# Redesigning a nanobody against a Phycisphaerae nucleotidyltransferase

The starting design is a nanobody that rests against a nucleotidyltransferase from Phycisphaerae, using all three CDR loops and part of its framework.

Target: MVKQELTTRLRTAIEHSPYRPSIKSVAVFGSHLHGTAGPDSDIDVLIDFTPEATIGLLEFIEIQEQLTAALGRKVDLLTPQSLSKYFRNQVLHEAQPVYEA

Starting nanobody: QVQLAESGGGLVQPGGSLRLSCSASGGTFNFRIMGWYRQAPGKQRELVASIFGYGGDGTNYADSVKGRFTISRDNVEKRVYLEMNNLKPEDTAVYYCNALNRSKLYWGQGTQVTVSS

In silico complex, binder last:
């Protein structure tokens, strides 16, 4: 699987999402932060919402499922606020940006 | 398995206040999102408030409750709260706590809030 193809599919899915107005940014971060890797591993995706967004748990799940369908791989969707403070700064520094509003 | 339990509902006059509490038991208090939904009779369930993250940051609210309701989270007591001020008859509903672990969705049983003179 080519990583550039993955990021292109992800960007396209976000650009066509009905939730796009609520999305500030999206990035991918790697398994090296978790100590796991593999061609079938979940895709770790970092999403940040606009301050005006009204995204609850159900909408968050729907976004995760839409991205999973678009990538053909399970997406593990996280917000910056849900990262432990122990490695949050490292993840934000190393994450590969895919979408910026 | 994690179990969520709401408390603090009741009958209150318009303009009054209530504080809902949701306790989590039976697992790790390590949810990516927690929140409150409500459902009034004959209406669809709607988002009230959500909180991302473990430190109580990353809150958002439905427009109908902004400025009146406050969501917060206590990781030591393993609770999420909804402080409801300036209550209106339109706030009458069953309020449900919910939470998302990595991919598991949990709901509480609901607590009734009735705003009536």
């Amino acid at each position: 699987m080519v990583k550039q193809e993955l990021t292109t599919r992800l960007r396209t899915a976000i650009e066509h999402s009905p939730y796009r107005p609520s999305i500030k940014s999206v990035a991918v971060f790697g398994s090296h932060l978790h100590g796991t890797a593999g061609p079938d591993s979940d895709i770790d995706v970092l999403i940040d919402f606009t301050p005006e967004a009204t995204i609850g748990l159900l909408e968050f799940i729907e976004i995760q499922e839409q991205l999973t369908a678009a990538l053909g791989r399970k997406v593990d969707l996280l917000t910056p606020q849900s990262l432990s403070k122990y490695f949050r700064n490292q993840v934000l520094h190393e994450a590969q940006p895919v979408y910026e509003a | 398995q994690v179990q969520l339990a709401e408390s603090g509902g009741g009958l209150v006059q318009p303009g009054g206040s209530l504080r809902l509490s949701c306790s989590a038991s039976g697992g790790t208090f390590n949810f990516r999102i927690m929140g409150w939904y409500r459902q009034a009779p004959g209406k669809q369930r709607e988002l009230v408030a959500s909180i991302f993250g473990y430190g109580g940051d990353g809150t958002n609210y439905a427009d109908s409750v902004k400025g009146r309701f406050t969501i917060s989270r206590d990781n030591v007591e393993k609770r999420v709260y909804l402080e409801m001020n300036n209550l209106k008859p339109e706030d009458t509903a069953v309020y449900y706590c919910n939470a998302l672990n990595r991919s598991k969705l949990y709901w509480g049983q609901g607590t009734q809030v009735t705003v009536s003179s």

Residues are numbered sequentially along each chain, without an antibody numbering scheme. Every structure and binding effect here comes from a computer prediction, and none has been measured.

The nanobody's Ile33, Asn98, Leu100 and Leu105 gather around a hydrophobic helical patch formed by the target's Leu57, Phe60 and Ile61. Framework residues Tyr37, Ser50 and Asn60 hydrogen-bond to the target backbone at Ile55, Leu57 and Leu58. The binder's Arg32 and Arg102 both form salt bridges with the target's Asp76, and Arg102 also reaches Asp42.

Each mutant is made from the top-ranked design at that point, called the parent, and compared with it. The changes are always in the nanobody.

## 1. What does Gly53Ser/Gly55Ser/Asp57Ser/Ser103Asn do?

The mutant ranks lower than the starting design. In the parent, CDR2's Asp57 leans on the target's Gln81, Gly53 grazes Gln81 and Ser82, and Gly55 has no lasting contact. Ser103 in CDR3 only brushes the target's Lys74.

The mutant has no reliable placement. Glycine allows backbone shapes that serine disfavors, so CDR2 may be strained, but the changes cannot be judged separately.

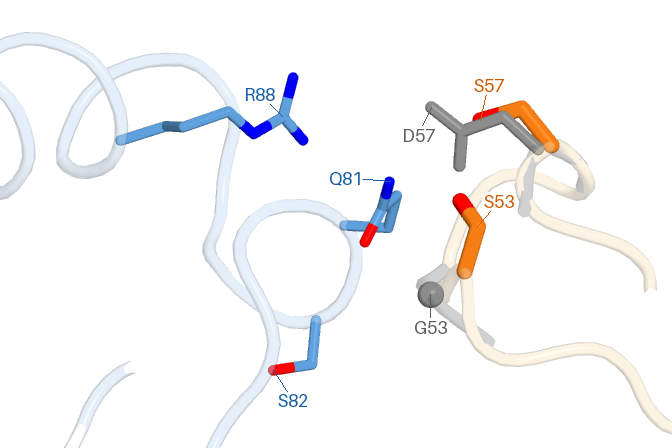
Gly53Ser and Asp57Ser near the target's Gln81, Ser82 and Arg88, with old side chains in gray, new ones in orange and target residues in blue. Throughout, dashed lines are the polar contacts of just the one model drawn; a bond that most other predictions lack is treated as absent in the text.

## 2. How does Arg32Ala/Asp57Gly fare?

It is predicted to diminish binding sharply, and its position on the target becomes uncertain. Besides its salt bridge, CDR1's Arg32 hydrogen-bonds to the backbone of the target's Leu77 and lies against Leu78 and Ser82. Alanine has neither the charge nor the reach for that, while glycine at 57 removes the side chain that met the target's Gln81.

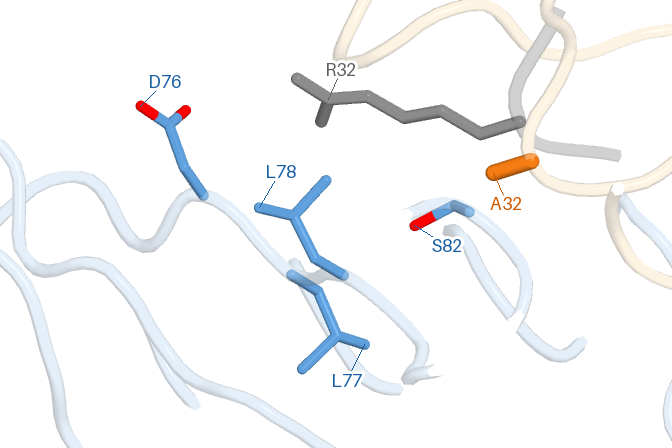
Arg32Ala beside the target's Asp76, Leu77, Leu78 and Ser82.

## 3. What comes of Gly53Asp/Arg102Lys?

This is a poorer predicted binder. In CDR3, Lys102 keeps the salt bridge to the target's Asp42 and still touches Asp76, but no longer pairs with its charge. Arginine's broad guanidinium group may span the two carboxylates better than lysine's single amine.

The new Asp53 rests on the target's Ser82, and the binder's Phe52 trades contact with Ile55 for Gln81, so the loss could also lie in CDR2.

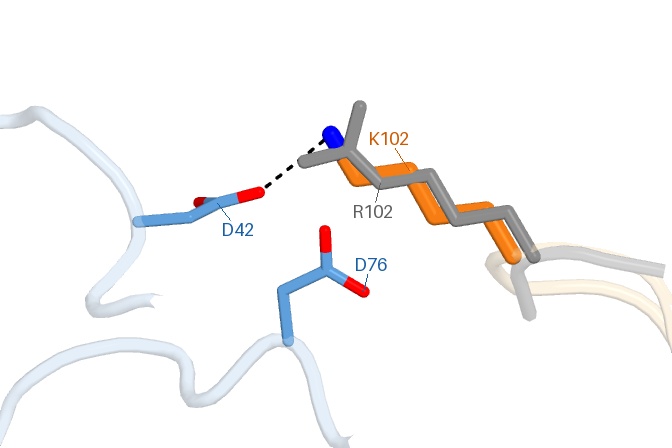
Arg102Lys with the target's Asp42 and Asp76.

## 4. Where does Phe52Leu/Gly53His rank?

It ranks far lower, with no dependable docking arrangement. The parent's Phe52 sits among the target's Phe49, Ile55, Phe60 and Thr79, a mostly nonpolar spot well suited to an aromatic ring. Leucine may fill it less well, and histidine adds bulk where glycine just skimmed the target.

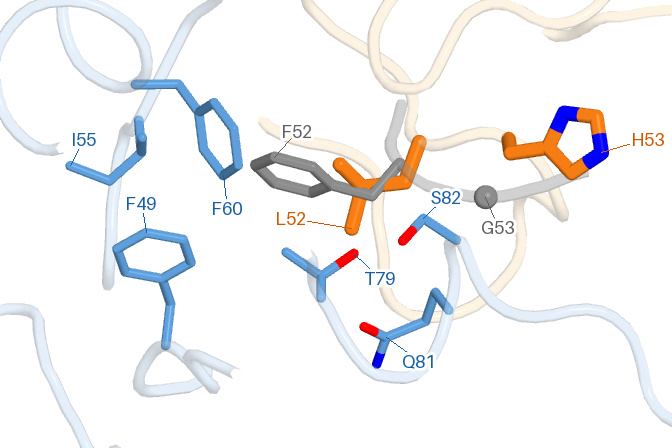
Phe52Leu and Gly53His among the target's Phe49, Ile55, Phe60, Thr79, Gln81 and Ser82.

## 5. What happens with Asn98Tyr/Arg102Tyr?

The pair is predicted to be very damaging, and no clear binding mode emerges. Tyrosine at 102 cannot form salt bridges with the target's Asp42 and Asp76. At the base of CDR3, a ring may also be too large for the place where the compact Asn98 meets the target's Leu57.

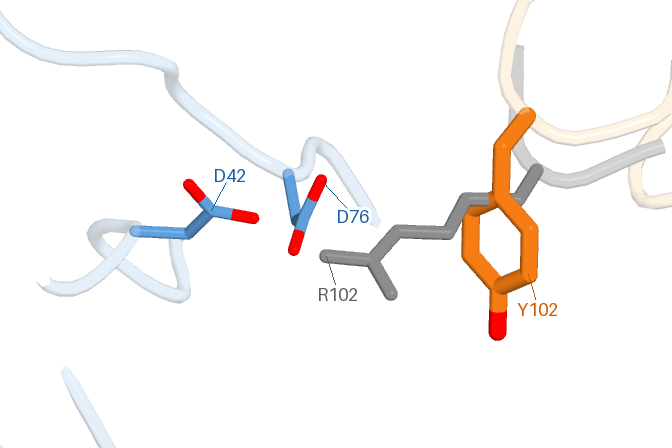
Arg102Tyr near the target's Asp42 and Asp76.

## 6. What is the effect of Gly53Ser/Asn98Ile?

These changes are expected to hurt badly. Isoleucine looks like a natural partner for the target's Leu57, yet the mutant cannot be placed with confidence. Its branched shape may fit poorly at 98, or serine may disturb CDR2, as it may have in mutant 1.

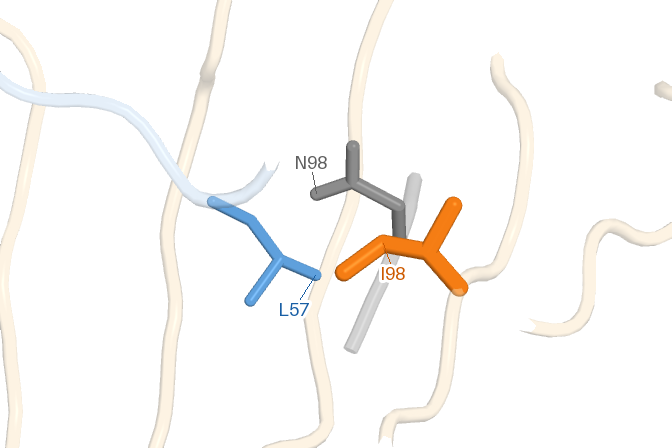
Asn98Ile next to the target's Leu57.

## 7. How does Gly53Phe/Arg102Trp compare with the parent?

It is a much poorer predicted binder and lacks a trustworthy pose. Tryptophan removes the positive charge facing the target's Asp42 and Asp76, while phenylalanine puts a ring where glycine lay close to Gln81 and Ser82. Either could explain the drop.

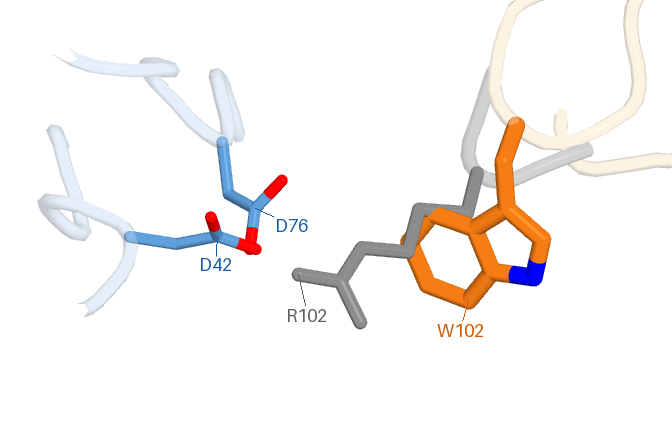
Arg102Trp facing the target's Asp42 and Asp76.

## 8. What does Arg32Thr/Ile33Glu bring?

Predicted binding falls steeply, and the docking is unresolved. In CDR1, Ile33 touches the target's Leu57 and Phe60, where burying a glutamate would probably be costly. Threonine at 32 also gives up the salt bridge to the target's Asp76.

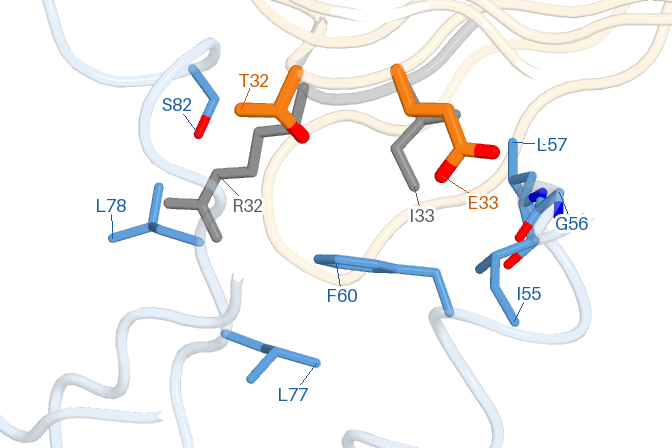
Arg32Thr and Ile33Glu, overlaid on the parent's pose, near the target's Ile55, Gly56, Leu57, Phe60, Leu77, Leu78 and Ser82.

## 9. How does Ile33Leu/Ser103Tyr turn out?

It ranks higher and becomes the new parent. Leu33 keeps isoleucine's contacts with the target's Leu57 and Phe60. Where serine only brushed the target's Lys74, Tyr103 lies against Gln64, Lys74 and Asp76 and hydrogen-bonds to Asp42. A ring with a polar tip suits such a surface and is the likelier source of the gain, though it is not tested alone.

The binder's Arg102 gains a backbone hydrogen bond to the target's Gln64 but loses its salt bridge to Asp42. Its Leu100 and Leu105 also slip off the target's Ile61.

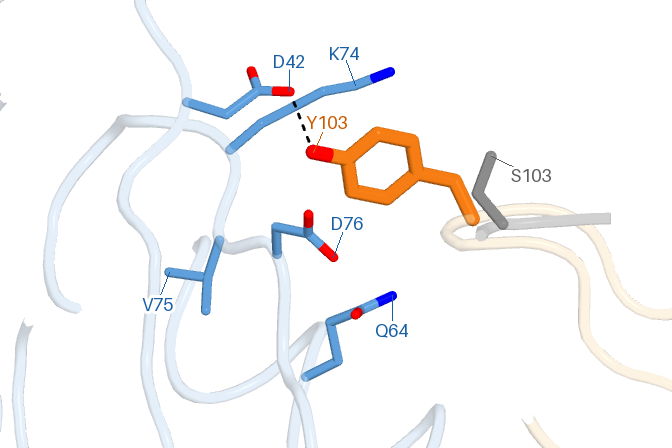
Ser103Tyr with the target's Asp42, Gln64, Lys74, Val75 and Asp76.

## 10. What follows from Leu33Ile/Asp57Ser?

This mutant is predicted to diminish binding, so mutant 9 remains the parent. The restored Ile33 touches the same target residues, Leu57 and Phe60, while Ser57 keeps only a faint contact with Gln81. The binder's Leu100 and Leu105 regain the target's Ile61, and its Asn60 picks up Thr54.

The contacts do not clearly explain the decline. Leucine may fit better at 33, or aspartate may matter at 57.

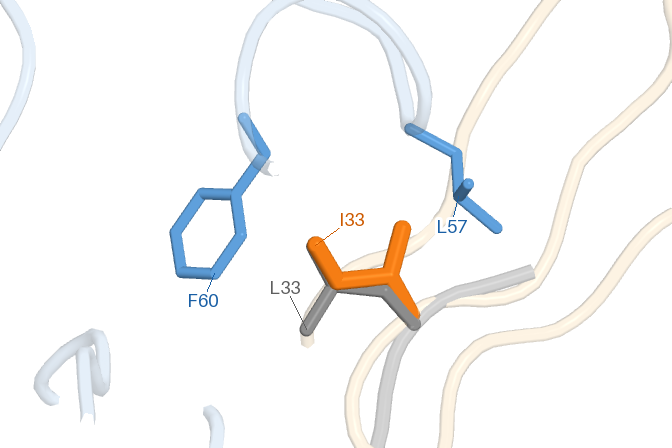
Leu33Ile against the target's Leu57 and Phe60.

## 11. Where does Leu33Phe/Asp57Leu/Asn98Trp/Leu100Tyr land?

It lands far below the parent in the ranking, without a settled pose. The binder's Leu33, Asn98 and Leu100 all touch the target's Leu57, so making them all aromatic probably overcrowds that patch. Leu57 of the binder also replaces the polar side chain beside the target's Gln81.

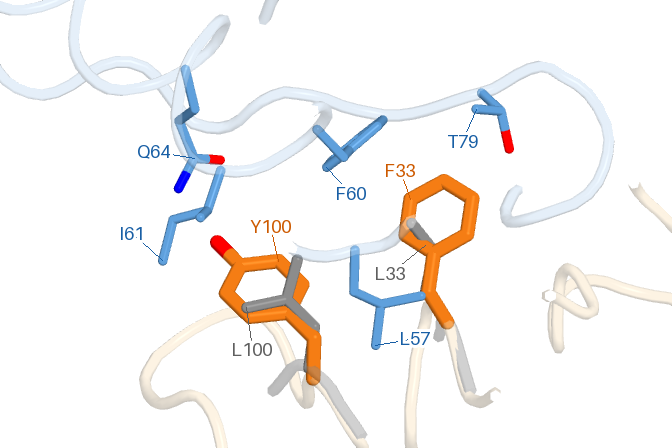
Leu100Tyr and Leu33Phe, overlaid on the parent's pose, by the target's Leu57, Phe60, Ile61, Gln64 and Thr79.

## 12. What does Arg32Leu/Phe52Met/Asp57Tyr/Asn98Trp do?

The combination is expected to hurt severely, and the model finds no convincing placement. Leu32 cannot pair with the target's Asp76, and Met52 replaces the ring against Phe49, Ile55 and Thr79 with a flexible chain. Tyr57 and Trp98 add bulk by the target's Gln81 and Leu57, respectively. No single cause stands out.

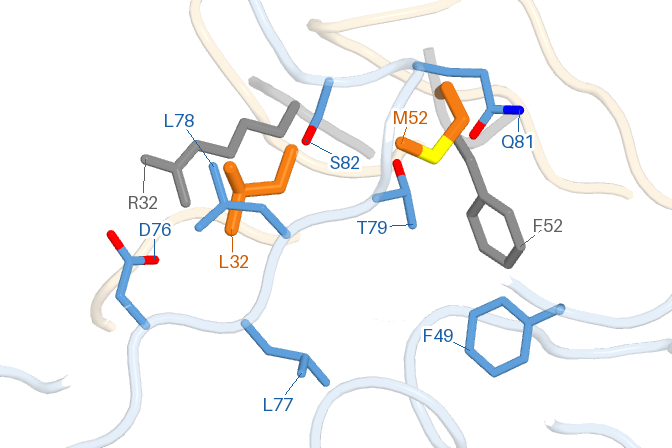
Phe52Met and Arg32Leu, overlaid on the parent's pose, near the target's Phe49, Asp76, Leu77, Leu78, Thr79, Gln81 and Ser82.

## 13. How does Arg32Phe/Leu100Pro fare?

It is predicted to be highly damaging, leaving the pose in doubt. Phenylalanine offers no polar group to the target's Asp76 or Ser82. Proline at 100 removes the leucine covering the target's Leu57 and Phe60, and may also reshape CDR3.

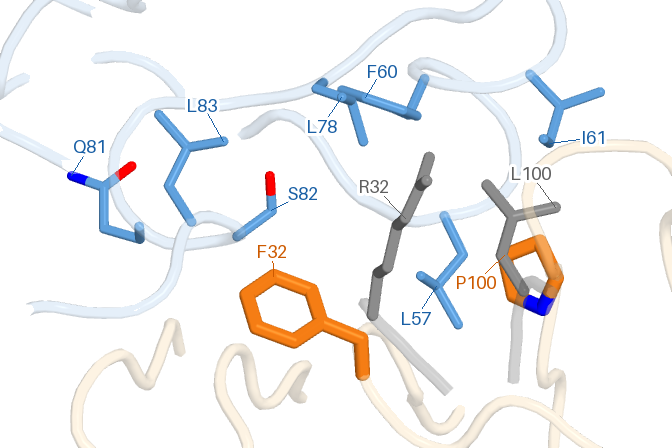
Arg32Phe and Leu100Pro near the target's Leu57, Phe60, Ile61, Leu78, Gln81, Ser82 and Leu83.

## 14. What is the result of Arg32Asn/Tyr54Asp/Lys104Asp/Leu105Pro?

The mutant is a better predicted binder, and all four changes carry forward. Asn32 gives up the salt bridge to the target's Asp76 but stays against Leu78 and makes a backbone hydrogen bond to Ser82. That salt bridge is therefore dispensable, at least in this setting, and its loss may not be what hurt the earlier mutants at 32.

Asp54 only grazes the target's Gln81, to which Tyr54 made a backbone hydrogen bond, and the binder's Asp57 leaves Gln81 too. Position 104 has no consistent contact before or after.

Pro105 keeps the target's Leu57 and adds Ile61. The binder's Phe52, Leu100 and Tyr103 also gain the target's Phe60, Ile61 and Val75, respectively. This fuller hydrophobic packing plausibly outweighs the losses, but no one change can take the credit.

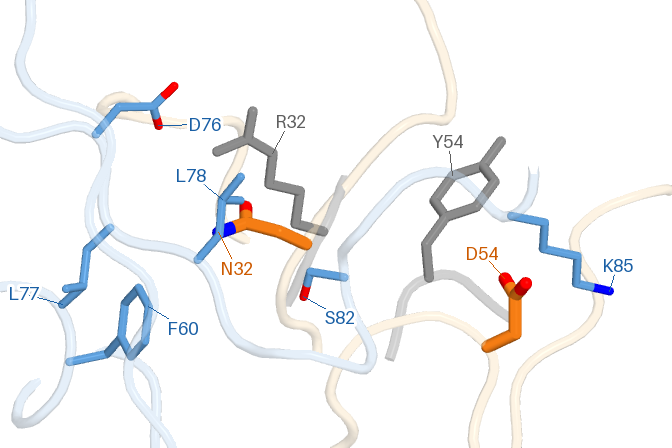
Arg32Asn and Tyr54Asp near the target's Phe60, Asp76, Leu77, Leu78, Ser82 and Lys85.

## 15. How does Leu33Arg/Gly55Ser/Gly58Tyr/Tyr103Gln compare?

It ranks far below mutant 14 and cannot be docked reliably. Arg33 brings a charge to the target's nonpolar Leu57 and Phe60, and Gln103 removes the ring spread over Gln64, Lys74, Val75 and Asp76. CDR2 also loses glycines that skimmed the target's Gln81. Any of these could contribute.

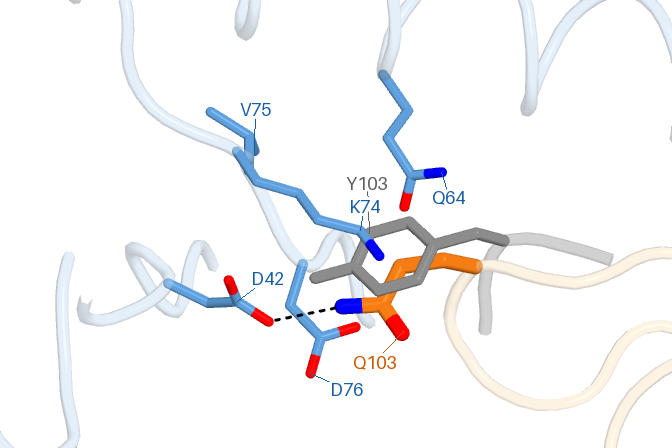
Tyr103Gln with the target's Asp42, Gln64, Lys74, Val75 and Asp76.

## 16. What comes of Gly53Leu/Asn98Lys/Arg102Lys/Tyr103Phe?

A large drop in binding is predicted, with no secure pose. In the parent, Arg102 again bridges the target's Asp42 and Asp76, and Tyr103 hydrogen-bonds to Asp42. Phenylalanine lacks the hydroxyl for that bond, and lysine kept only one of those salt bridges in mutant 3. Lys98 also puts a charge by the target's Leu57, and Leu53 may crowd CDR2.

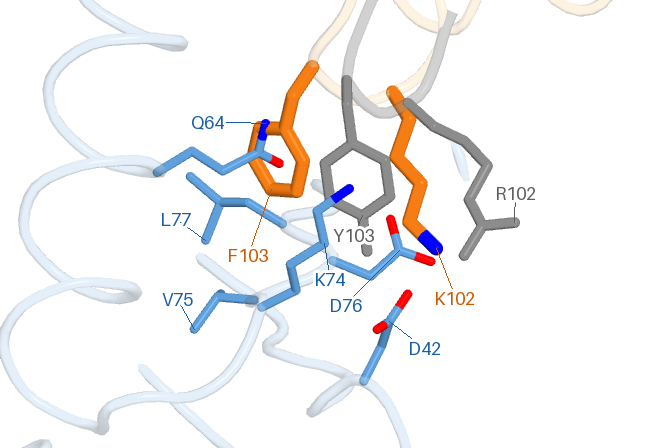
Tyr103Phe and Arg102Lys, overlaid on the parent's pose, with the target's Asp42, Gln64, Lys74, Val75, Asp76 and Leu77.

## 17. What happens with Gly58Arg/Leu100Ile?

This is a far poorer predicted binder. Arg58 forms a new salt bridge with the target's Asp48, and Ile100 touches Leu57 as well as the Phe60 and Ile61 that leucine covered.

CDR1's contacts shift too. Its Leu33 loses the target's Phe60, while Asn32 exchanges Leu78 and its backbone bond to Ser82 for contact with Phe60 and hydrogen bonds to Ser82 and the Leu77 backbone. These trades do not obviously account for so large a drop, a reminder that added contacts need not mean a better design.

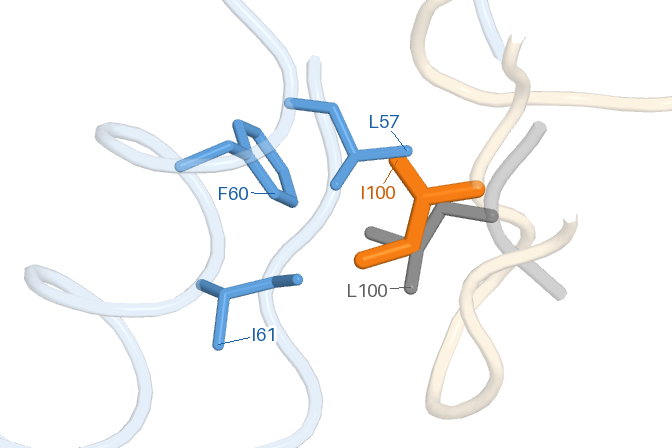
Leu100Ile against the target's Leu57, Phe60 and Ile61.

## 18. What is the effect of Gly56Pro/Asn101Arg?

The pair is predicted to boost binding, and both changes are kept. Neither position holds a steady contact before or after, and the binder's Asn32 loses its backbone hydrogen bond to the target's Ser82, so contacts do not explain the gain. Proline might stiffen CDR2, and arginine might suit the nearby acidic surface, but both ideas are conjecture.

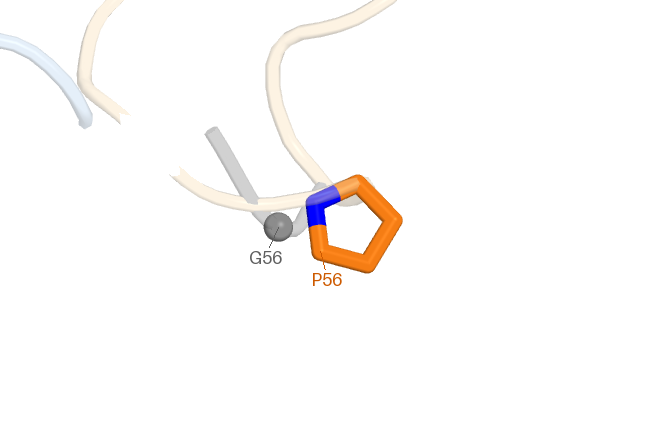
Gly56Pro, with no target residue near enough to be drawn.

## What this target wants from a binder

Mutant 18 is the best design, ranking far above the start with a confidently predicted interface. It carries Arg32Asn/Ile33Leu/Tyr54Asp/Gly56Pro/Asn101Arg/Ser103Tyr/Lys104Asp/Leu105Pro.

Final nanobody: QVQLAESGGGLVQPGGSLRLSCSASGGTFNFNLMGWYRQAPGKQRELVASIFGDGPDGTNYADSVKGRFTISRDNVEKRVYLEMNNLKPEDTAVYYCNALRRYDPYWGQGTQVTVSS

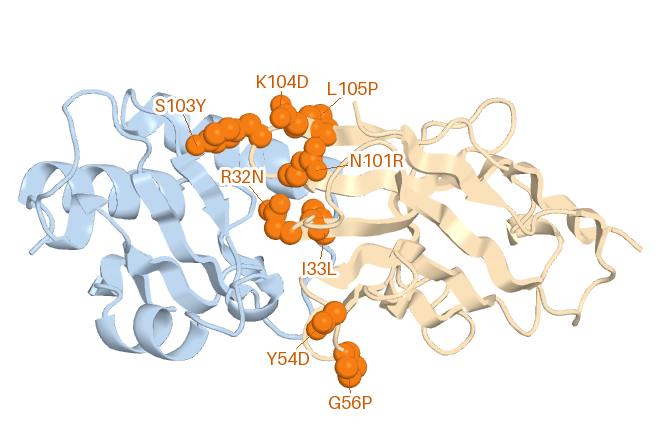
The final complex, with the target in pale blue, the nanobody in pale orange and side chains that differ from the start as orange spheres.

The predictions favor modestly sized nonpolar side chains over the target's Leu57, Phe60 and Ile61, supplied by the binder's Leu33, Leu100 and Pro105. They also favor an aromatic Phe52 against the target's Phe60 and Thr79, a compact Asn98 by Leu57, and Asn32 by Leu78. At the target's acidic Asp42 and Asp76, the preferred pairing is Arg102 for salt bridges and Tyr103 for a broad ring with a hydrogen-bonding tip.

The framework's Tyr37, Leu47, Ser50, Asn60 and Trp107 hold the target's stretch from Thr54 to Glu59 through hydrogen bonds and packing. They were never varied, so their importance is untested.

The predictions argue against charges or clustered aromatics over the hydrophobic patch. Every mutant that replaces the binder's Phe52, Gly53, Asn98, Leu100 or Arg102 also ranks lower. Because the changes always come in groups, these patterns are leads for design and do not prove the role of any one residue.